Designing a minibinder against a ParE-like toxin

The surface covered by this binder centred on an exposed β-strand edge near the target's N-terminus. Beside that edge lay a hydrophobic patch of sheet rimmed with charged side chains, with two helices close by. The target was a type II bacterial toxin-antitoxin system ParE-like toxin domain-containing protein.

Target sequence: MKIFQMMRFKNYAKKLPRHFQQVVLDAVEDIMANPDAGELKKGDLAGFRVHKFTMGRQLILMAYKVENDSLVLYQAGPHENFYKNLKRYLKEIGG

Starting minibinder, 90 residues: QTIDIEVDENEDFVSILRRVYKKAKSSTSPTLYRFRKNDYYFDVYYNPILDEFLVFPFKDDGDDEEYEEFLEEIEEIEEELEELLELLEQ

Folding the sequences together gives this model.
């Protein structure tokens, strides 16, 4: 699996406490093992999948694209405002 | 050390990244790749320790704190690589 991290995703992950960094890593490994696990989105987010996992007491969402054996990690964060922030980001980077 | 990647106007983003992967895997030295799509530049750095890529999108050449964070990440990776290479020379 070829892994590409958008810097927004990397910055979120690296600012977490170490034990939470492992939770995010485990979530990425789950997607690598089963890329279709995330919910396929439609409309403005067509082509994206969103995987949900628990980190501490929070529900965390992870937006990604997968095409063949290429995985592109775009954003992770809590459910609140997740889609609004993602849509804004995609407008800013033209994608 | 920045290599410009030419892209077609309608080329899919993930397809561009796959082309960068092929070029980076055949490279003999750490290199930053850049392409332009939809008025944005994308800097792509290959992390050989993890076999992963970092992708930084930006619009303009102004001062950018986020770009400095991207450069710091690259420096950390290159320092770790240098340390690993020194251990292999023992």
């Amino acid at each position: 699996m070829k892994i590409f991290q958008m810097m927004r995703f990397k910055n979120y992950a690296k600012k977490l406490p170490r034990h939470f960094q492992q939770v995010v890593l485990d979530a990425v490994e789950d997607i690598m093992a089963n890329p279709d696990a995330g919910e396929l989105k439609k409309g403005d987010l067509a082509g994206f999948r969103v995987h949900k996992f628990t980190m501490g007491r929070q529900l965390i969402l992870m937006a990604y694209k997968v095409e063949n054996d290429s995985l592109v990690l775009y954003q992770a964060g809590p459910h609140e405002n997740f889609y609004k922030n993602l849509k804004r980001y995609l407008k800013e980077i033209g994608g | 050390q920045t290599i410009d990647i030419e892209v077609d106007e309608n080329e899919d983003f993930v397809s561009i990244l796959r082309r960068v992967y092929k070029k980076a895997k055949s490279s003999t030295s750490p290199t930053l790749y850049r392409f332009r799509k939809n008025d944005y530049y994308f800097d792509v750095y290959y992390n050989p320790i993890l076999d992963e890529f970092l992708v930084f999108p930006f619009k303009d050449d102004g001062d950018d704190e986020e770009y400095e964070e991207f450069l710091e990440e690259i420096e950390e990776i290159e320092e770790e690589l240098e340390e690993l290479l020194e251990l292999l020379e023992q």

All structures and outcomes here were computed, and none was measured in an assay.

In the starting model, the binder's fourth strand paired with the backbone of target Ile3, Gln5 and Met7. Its first helix lay across the target's sheet, its third strand reached target Glu92 and Ile93, and its second helix met target Lys10 and Lys14. A script chose the changes, and each mutant was compared with the parent sequence, meaning the best design up to that point.

1. Binder Arg18 to Leu came together with Phe42 to Leu. Arg18, in the first helix, had formed a salt bridge with target Glu67 and touched Ser70, while Phe42, in the third strand, had rested on target Ile93. Predicted binding was far weaker. No reliable complex emerged, and the two changes could not be judged separately.

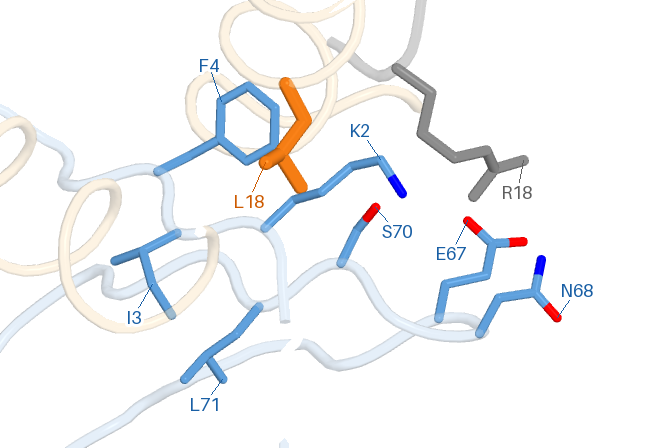
Arg18 to Leu laid onto the parent's pose near target Glu67 and Ser70, with the old side chain gray, the new one orange and target residues blue. Dashes in these pictures mark polar contacts in a single prediction; the text counts only contacts that most of the models share.

2. Binder Arg18 to Lys kept the positive charge at the position that had paired with target Glu67. Computed binding went down sharply. Lysine still touched target Ser70 but made no salt bridge, suggesting that charge alone could not stand in for arginine's reach and shape.

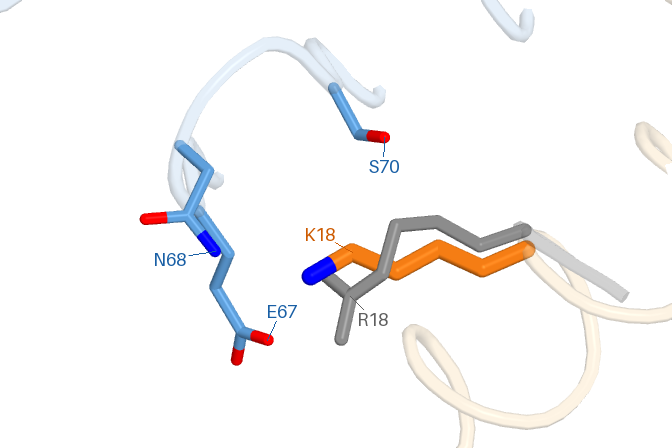
Arg18 to Lys beside target Glu67, Asn68 and Ser70.

3. Binder Phe42 to Asp replaced the ring lying against target Ile93 with a small acid. The mutant was predicted to bind worse. Aspartate found no lasting partner, and the lost hydrophobic contact probably outweighed a new salt bridge between binder Asp51 and target Lys2.

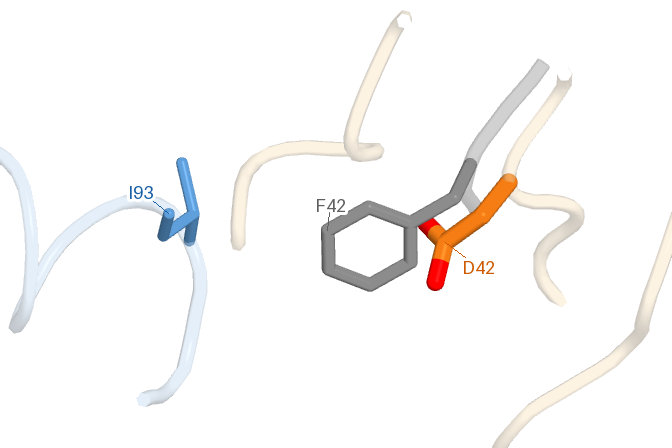
Phe42 to Asp next to target Ile93.

4. Binder Leu17 to Gln was paired with Val55 to Leu. Leu17, in the first helix, had touched target Phe4 and Val72; Val55, in the pairing strand, had touched target Phe4 and Met6. Predicted binding was much weaker. Gln17 traded target Val72 for Lys2, while Leu55 kept the backbone hydrogen bonds. Added polarity or bulk may have disturbed the hydrophobic patch.

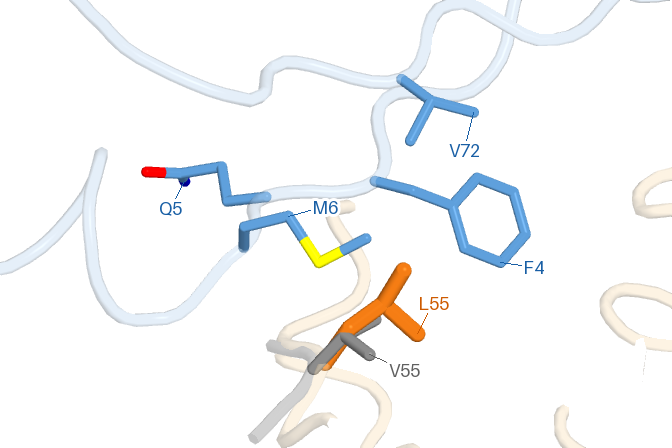
Val55 to Leu among target Phe4, Gln5, Met6 and Val72.

5. Binder Tyr40 to Asn accompanied Pro57 to Phe. Tyr40, in the third strand, had hydrogen-bonded to the backbone of target Glu92 and touched Ile93. Pro57, in the fourth, had nestled against target Met6, Tyr89 and Ile93. The pair was predicted to be strongly deleterious, with no dependable placement of the binder. A phenyl ring may have been too large for proline's niche.

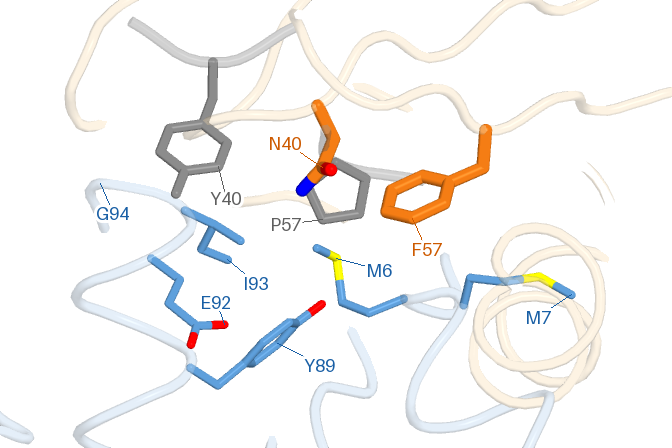
Pro57 to Phe and Tyr40 to Asn on the parent's pose, near target Met6, Tyr89, Glu92 and Ile93.

6. This mutant carried binder Val14 to Asp and Phe53 to Thr. Val14, in the first helix, had contacted target Lys65, Glu67 and Val72, and Phe53, in the pairing strand, had leaned on target Phe4. Computed binding went down. Asp14 sat beside negatively charged target Glu67, while Thr53 still reached Phe4. Repulsion, the missing ring or both could have been responsible.

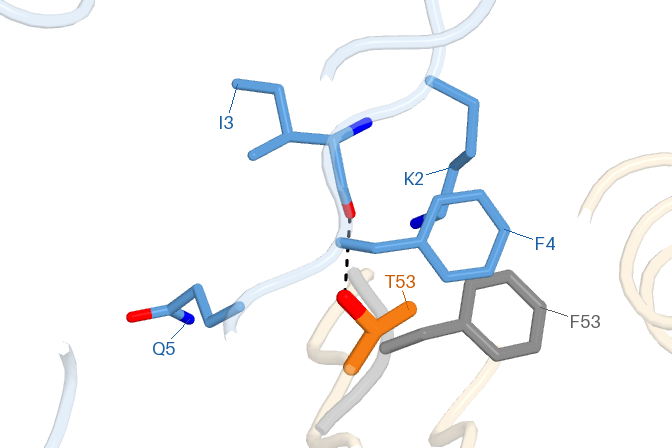
Phe53 to Thr along target Lys2, Ile3, Phe4 and Gln5.

7. Binder Leu50 to Ser was combined with Glu52 to Ile. Leu50, in a loop, had no regular target contact; Glu52, in the pairing strand, had touched target Ile3 and hydrogen-bonded to Gln5. The mutant was predicted to bind far worse. Its pose was too uncertain for contacts to explain why.

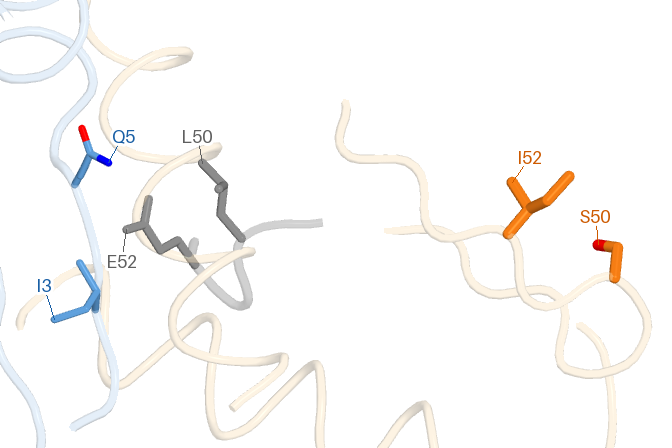
Glu52 to Ile and Leu50 to Ser on the parent's pose, with target Ile3 and Gln5.

8. Binder Phe13 to Val and Leu17 to Glu both altered the first helix. Phe13 had covered target Met6 and Tyr74, and Leu17 had covered target Phe4 and Val72. Predicted binding fell steeply, and no convincing complex formed. Shrinking one hydrophobic residue and charging another plausibly spoiled the match to this nonpolar surface.

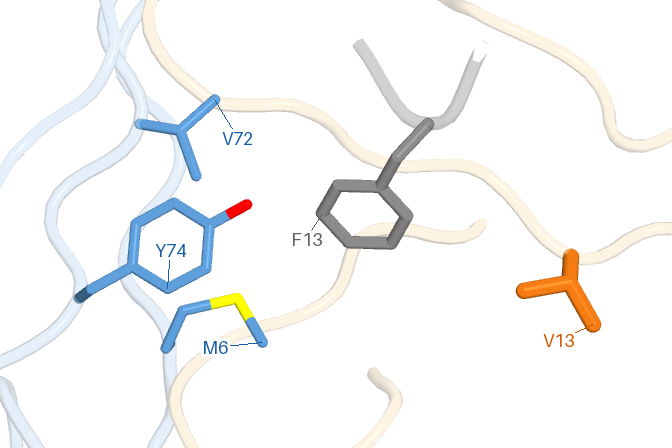
Phe13 to Val on the parent's pose, facing target Met6, Val72 and Tyr74.

9. Binder Tyr40 to Asn, now alone, removed the ring lying on target Glu92 and Ile93. The change was predicted to be roughly neutral and was not kept. Asparagine touched target Ile93 and hydrogen-bonded to its backbone, apparently an adequate substitute. This pointed to Pro57 to Phe, alone or in combination, as the trouble in mutant 5.

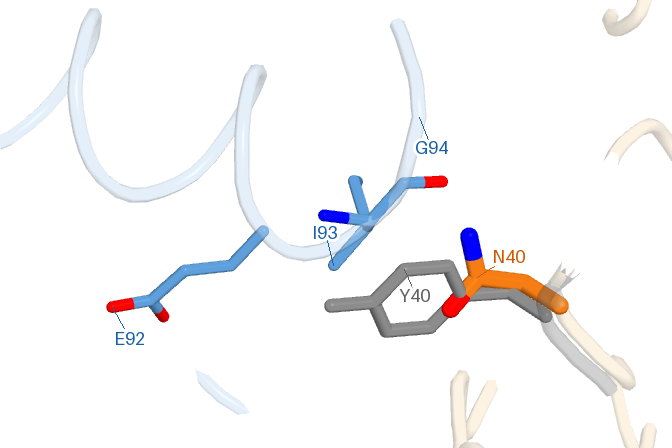
Tyr40 to Asn beside target Glu92, Ile93 and Gly94.

10. Binder Leu54 to Tyr and Phe56 to Thr changed one face of the pairing strand, where the old residues had touched target Lys10 and Met7, respectively. Computed binding dropped a long way. The binder had no trustworthy pose, so poorer packing against that target helix remained only a guess.

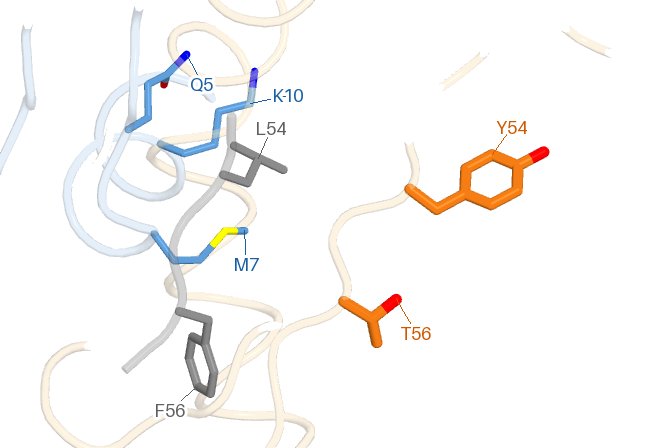
Leu54 to Tyr and Phe56 to Thr on the parent's pose, near target Gln5, Met7 and Lys10.

11. Binder Asn38 to Gln came with Phe70 to Leu. Asn38, in a loop, had hydrogen-bonded to the backbone of target Gly94; Phe70, in the second helix, had only grazed target Met7. Predicted binding was far weaker, with no well-defined complex. These modest contacts did not explain so large a loss.

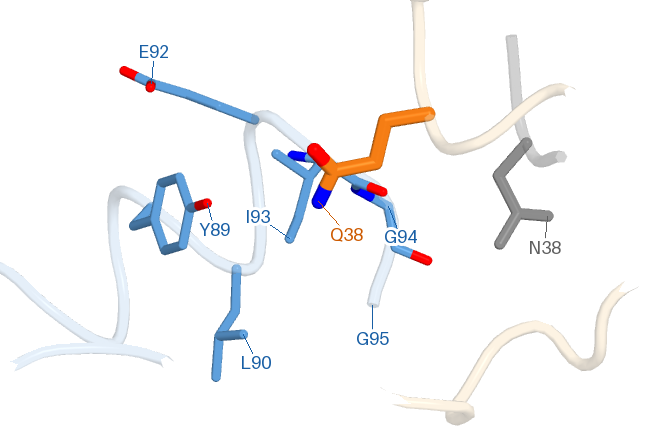
Asn38 to Gln on the parent's pose, near target Glu92, Ile93 and Gly94.

12. Binder Leu17 to His and Val55 to Ala replaced two residues that had both pressed on target Phe4. Together they were predicted to be highly deleterious. The binding arrangement was unresolved, but a polar ring and a shortened side chain may have left the patch poorly covered.

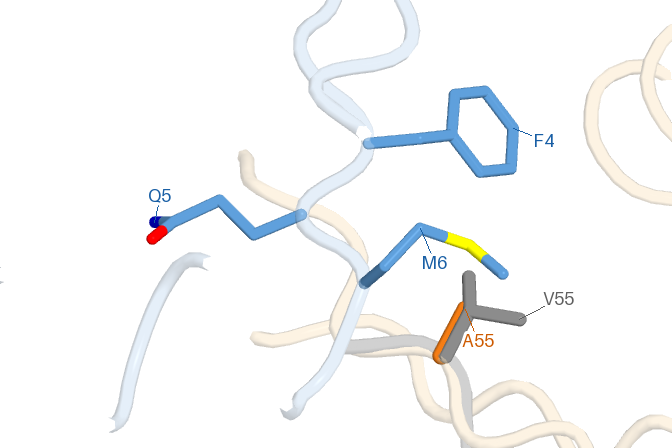
Val55 to Ala with target Phe4, Gln5 and Met6.

13. Binder Phe56 to Leu was joined by Leu85 to Glu. Phe56 had rested on target Met7, whereas Leu85, in the second helix, had no consistent target contact. The mutant was predicted to bind much worse and could not be placed reliably. Either altered packing at Met7 or a disturbance of the binder's own fold was possible.

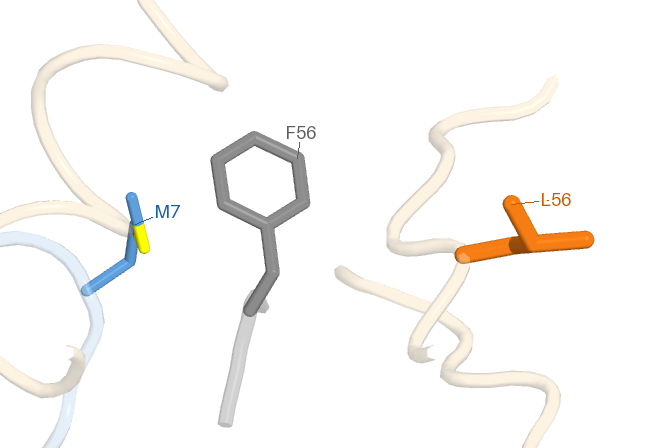
Phe56 to Leu on the parent's pose, beside target Met7.

14. Binder Arg18 to Asp reversed the charge of the residue that had paired with target Glu67 and touched Ser70. Computed binding went up, and this mutant became the parent sequence. Asp18 formed a salt bridge with target Lys2 instead. With both charges nearby, finding a partner may have mattered more than the sign, since lysine here had formed no bridge.

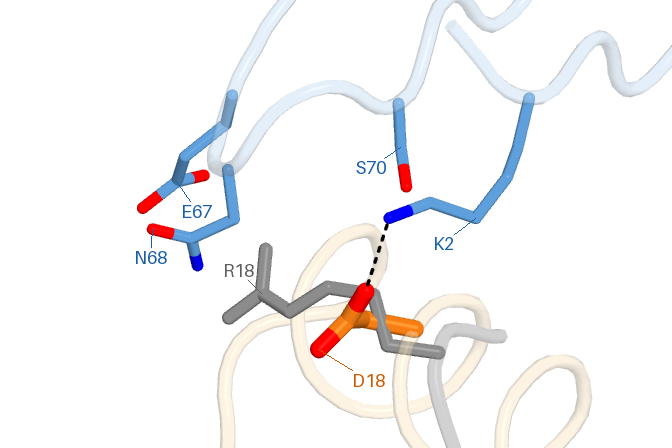
Arg18 to Asp among target Lys2, Glu67, Asn68 and Ser70.

15. Binder Phe53 to Tyr and Leu54 to Gln were made in the new parent sequence, where Phe53 had touched target Phe4 and Leu54 had spanned target Gln5, Met7 and Lys10. Predicted binding was much weaker. Tyr53 kept the old contacts, but Gln54 retained only Lys10. Lost hydrophobic packing was a plausible cause, although the added hydroxyl could also have contributed.

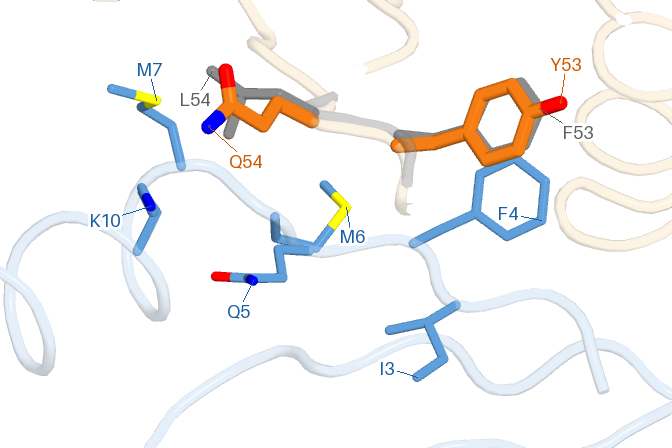
Phe53 to Tyr and Leu54 to Gln along target Phe4, Gln5, Met7 and Lys10.

16. Binder Asn38 to Asp and Phe56 to Trp altered a hydrogen-bond donor to target Gly94 and a ring on target Met7. The mutant was predicted to bind far worse. Asp38 lost the bond, as expected of a carboxylate, while Trp56 still touched Met7. The missing bond or tryptophan's bulk might have accounted for the decline.

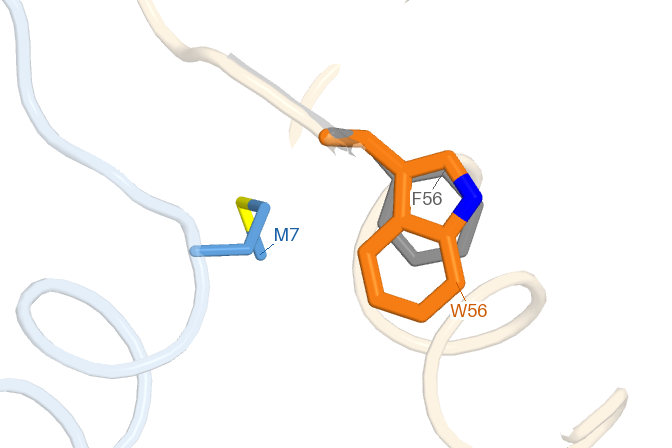
Phe56 to Trp against target Met7.

17. Binder Phe53 to Trp enlarged the ring resting on target Phe4. The change was predicted to be deleterious. Trp53 kept the strand pairing and touched target Ile3 as well as Phe4, but binder Glu73 lost its packing against target Met7 and Lys10. The larger ring may have shifted the binder's seating.

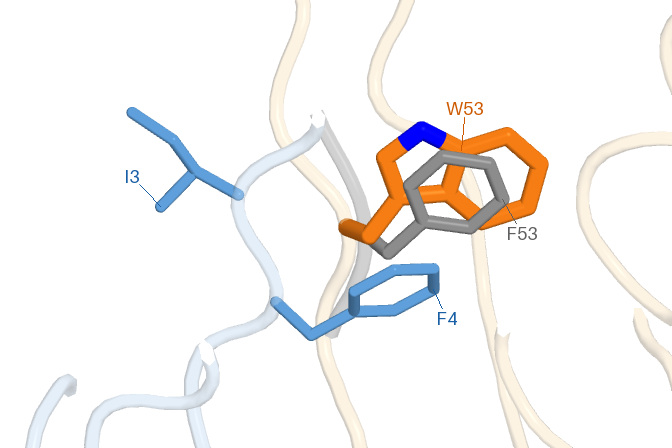
Phe53 to Trp beside target Ile3 and Phe4.

18. Binder Glu52 to Ser was combined with Phe56 to Leu. In this parent sequence, Glu52 had only brushed target Ile3 and Gln5, and Phe56 had lain on target Met7. Predicted binding was stronger, and both changes were carried forward. Ser52 grazed Ile3 and Leu56 stayed on Met7, so the contacts did not explain the gain. Leucine's acceptance here cast suspicion on Leu85 to Glu in mutant 13, though the backgrounds differed.

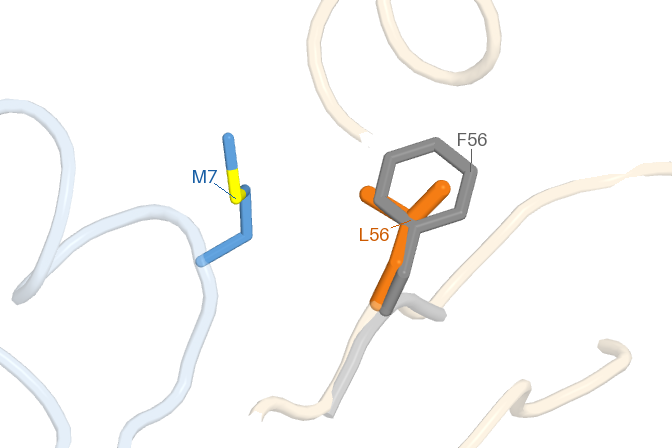
Phe56 to Leu against target Met7.

19. Binder Tyr21 to Arg came with Phe42 to Tyr. Tyr21, in the first helix, had touched target Lys2, and Phe42 had only skimmed target Ile93. The pair was predicted to be beneficial and was kept. Arg21 stretched across target Lys2, Phe4, Asp69 and Ser70, hydrogen-bonding to Ser70, while Tyr42 bonded to the backbone of target Ile93. Binder Ser15 and Asp18 also gained hydrogen bonds, to target Glu67 and Asn68 respectively. The added polar contacts probably helped, but neither change was tested alone.

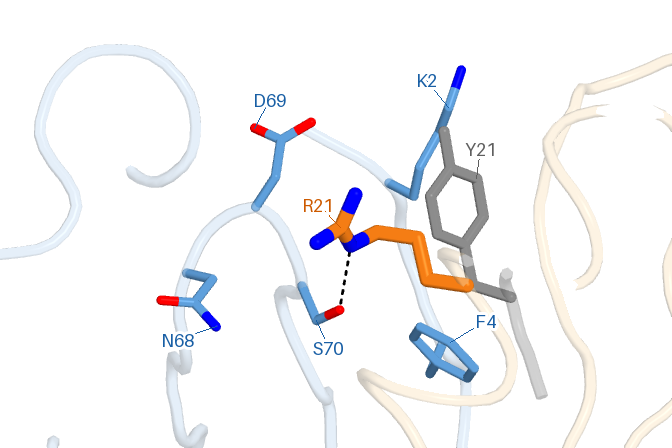
Tyr21 to Arg among target Lys2, Phe4, Asp69 and Ser70.

The best design overall was mutant 19, which carried Arg18 to Asp, Tyr21 to Arg, Phe42 to Tyr, Glu52 to Ser and Phe56 to Leu. It was predicted to bind far better than the starting design, and its interface was modelled with confidence.

Final sequence: QTIDIEVDENEDFVSILDRVRKKAKSSTSPTLYRFRKNDYYYDVYYNPILDSFLVLPFKDDGDDEEYEEFLEEIEEIEEELEELLELLEQ

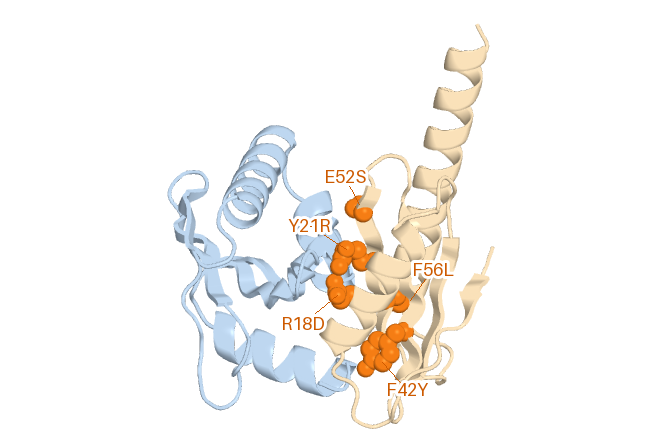
The whole final complex, with the target pale blue, the binder pale orange and side chains that differ from the start as orange spheres.

For this target, the predictions favored a binder that paired with the exposed strand and covered the hydrophobic surface beside it. Binder Phe53 and Val55 supplied the backbone hydrogen bonds. Along with binder Phe13, Val14, Leu17 and Pro57, they also covered target Phe4, Met6, Val72 and Tyr74. On the strand's other face, leucines at binder positions 54 and 56 suited target Met7, while binder Glu73, never varied, paired with target Lys10 and Lys14.

Around the rim, the predictions favored polar side chains that reached a partner: aspartate at binder position 18, which finally hydrogen-bonded to target Asn68 and Ser70, and arginine at 21 together with tyrosine at 42. Binder position 40 tolerated asparagine, and 52 accepted serine. The predictions disfavored lysine at 18, aspartate at 42 and tryptophan at 53. Less directly, since the evidence came from paired changes, they also argued against a bulky ring at 57 and against making the binder's hydrophobic centre polar or charged.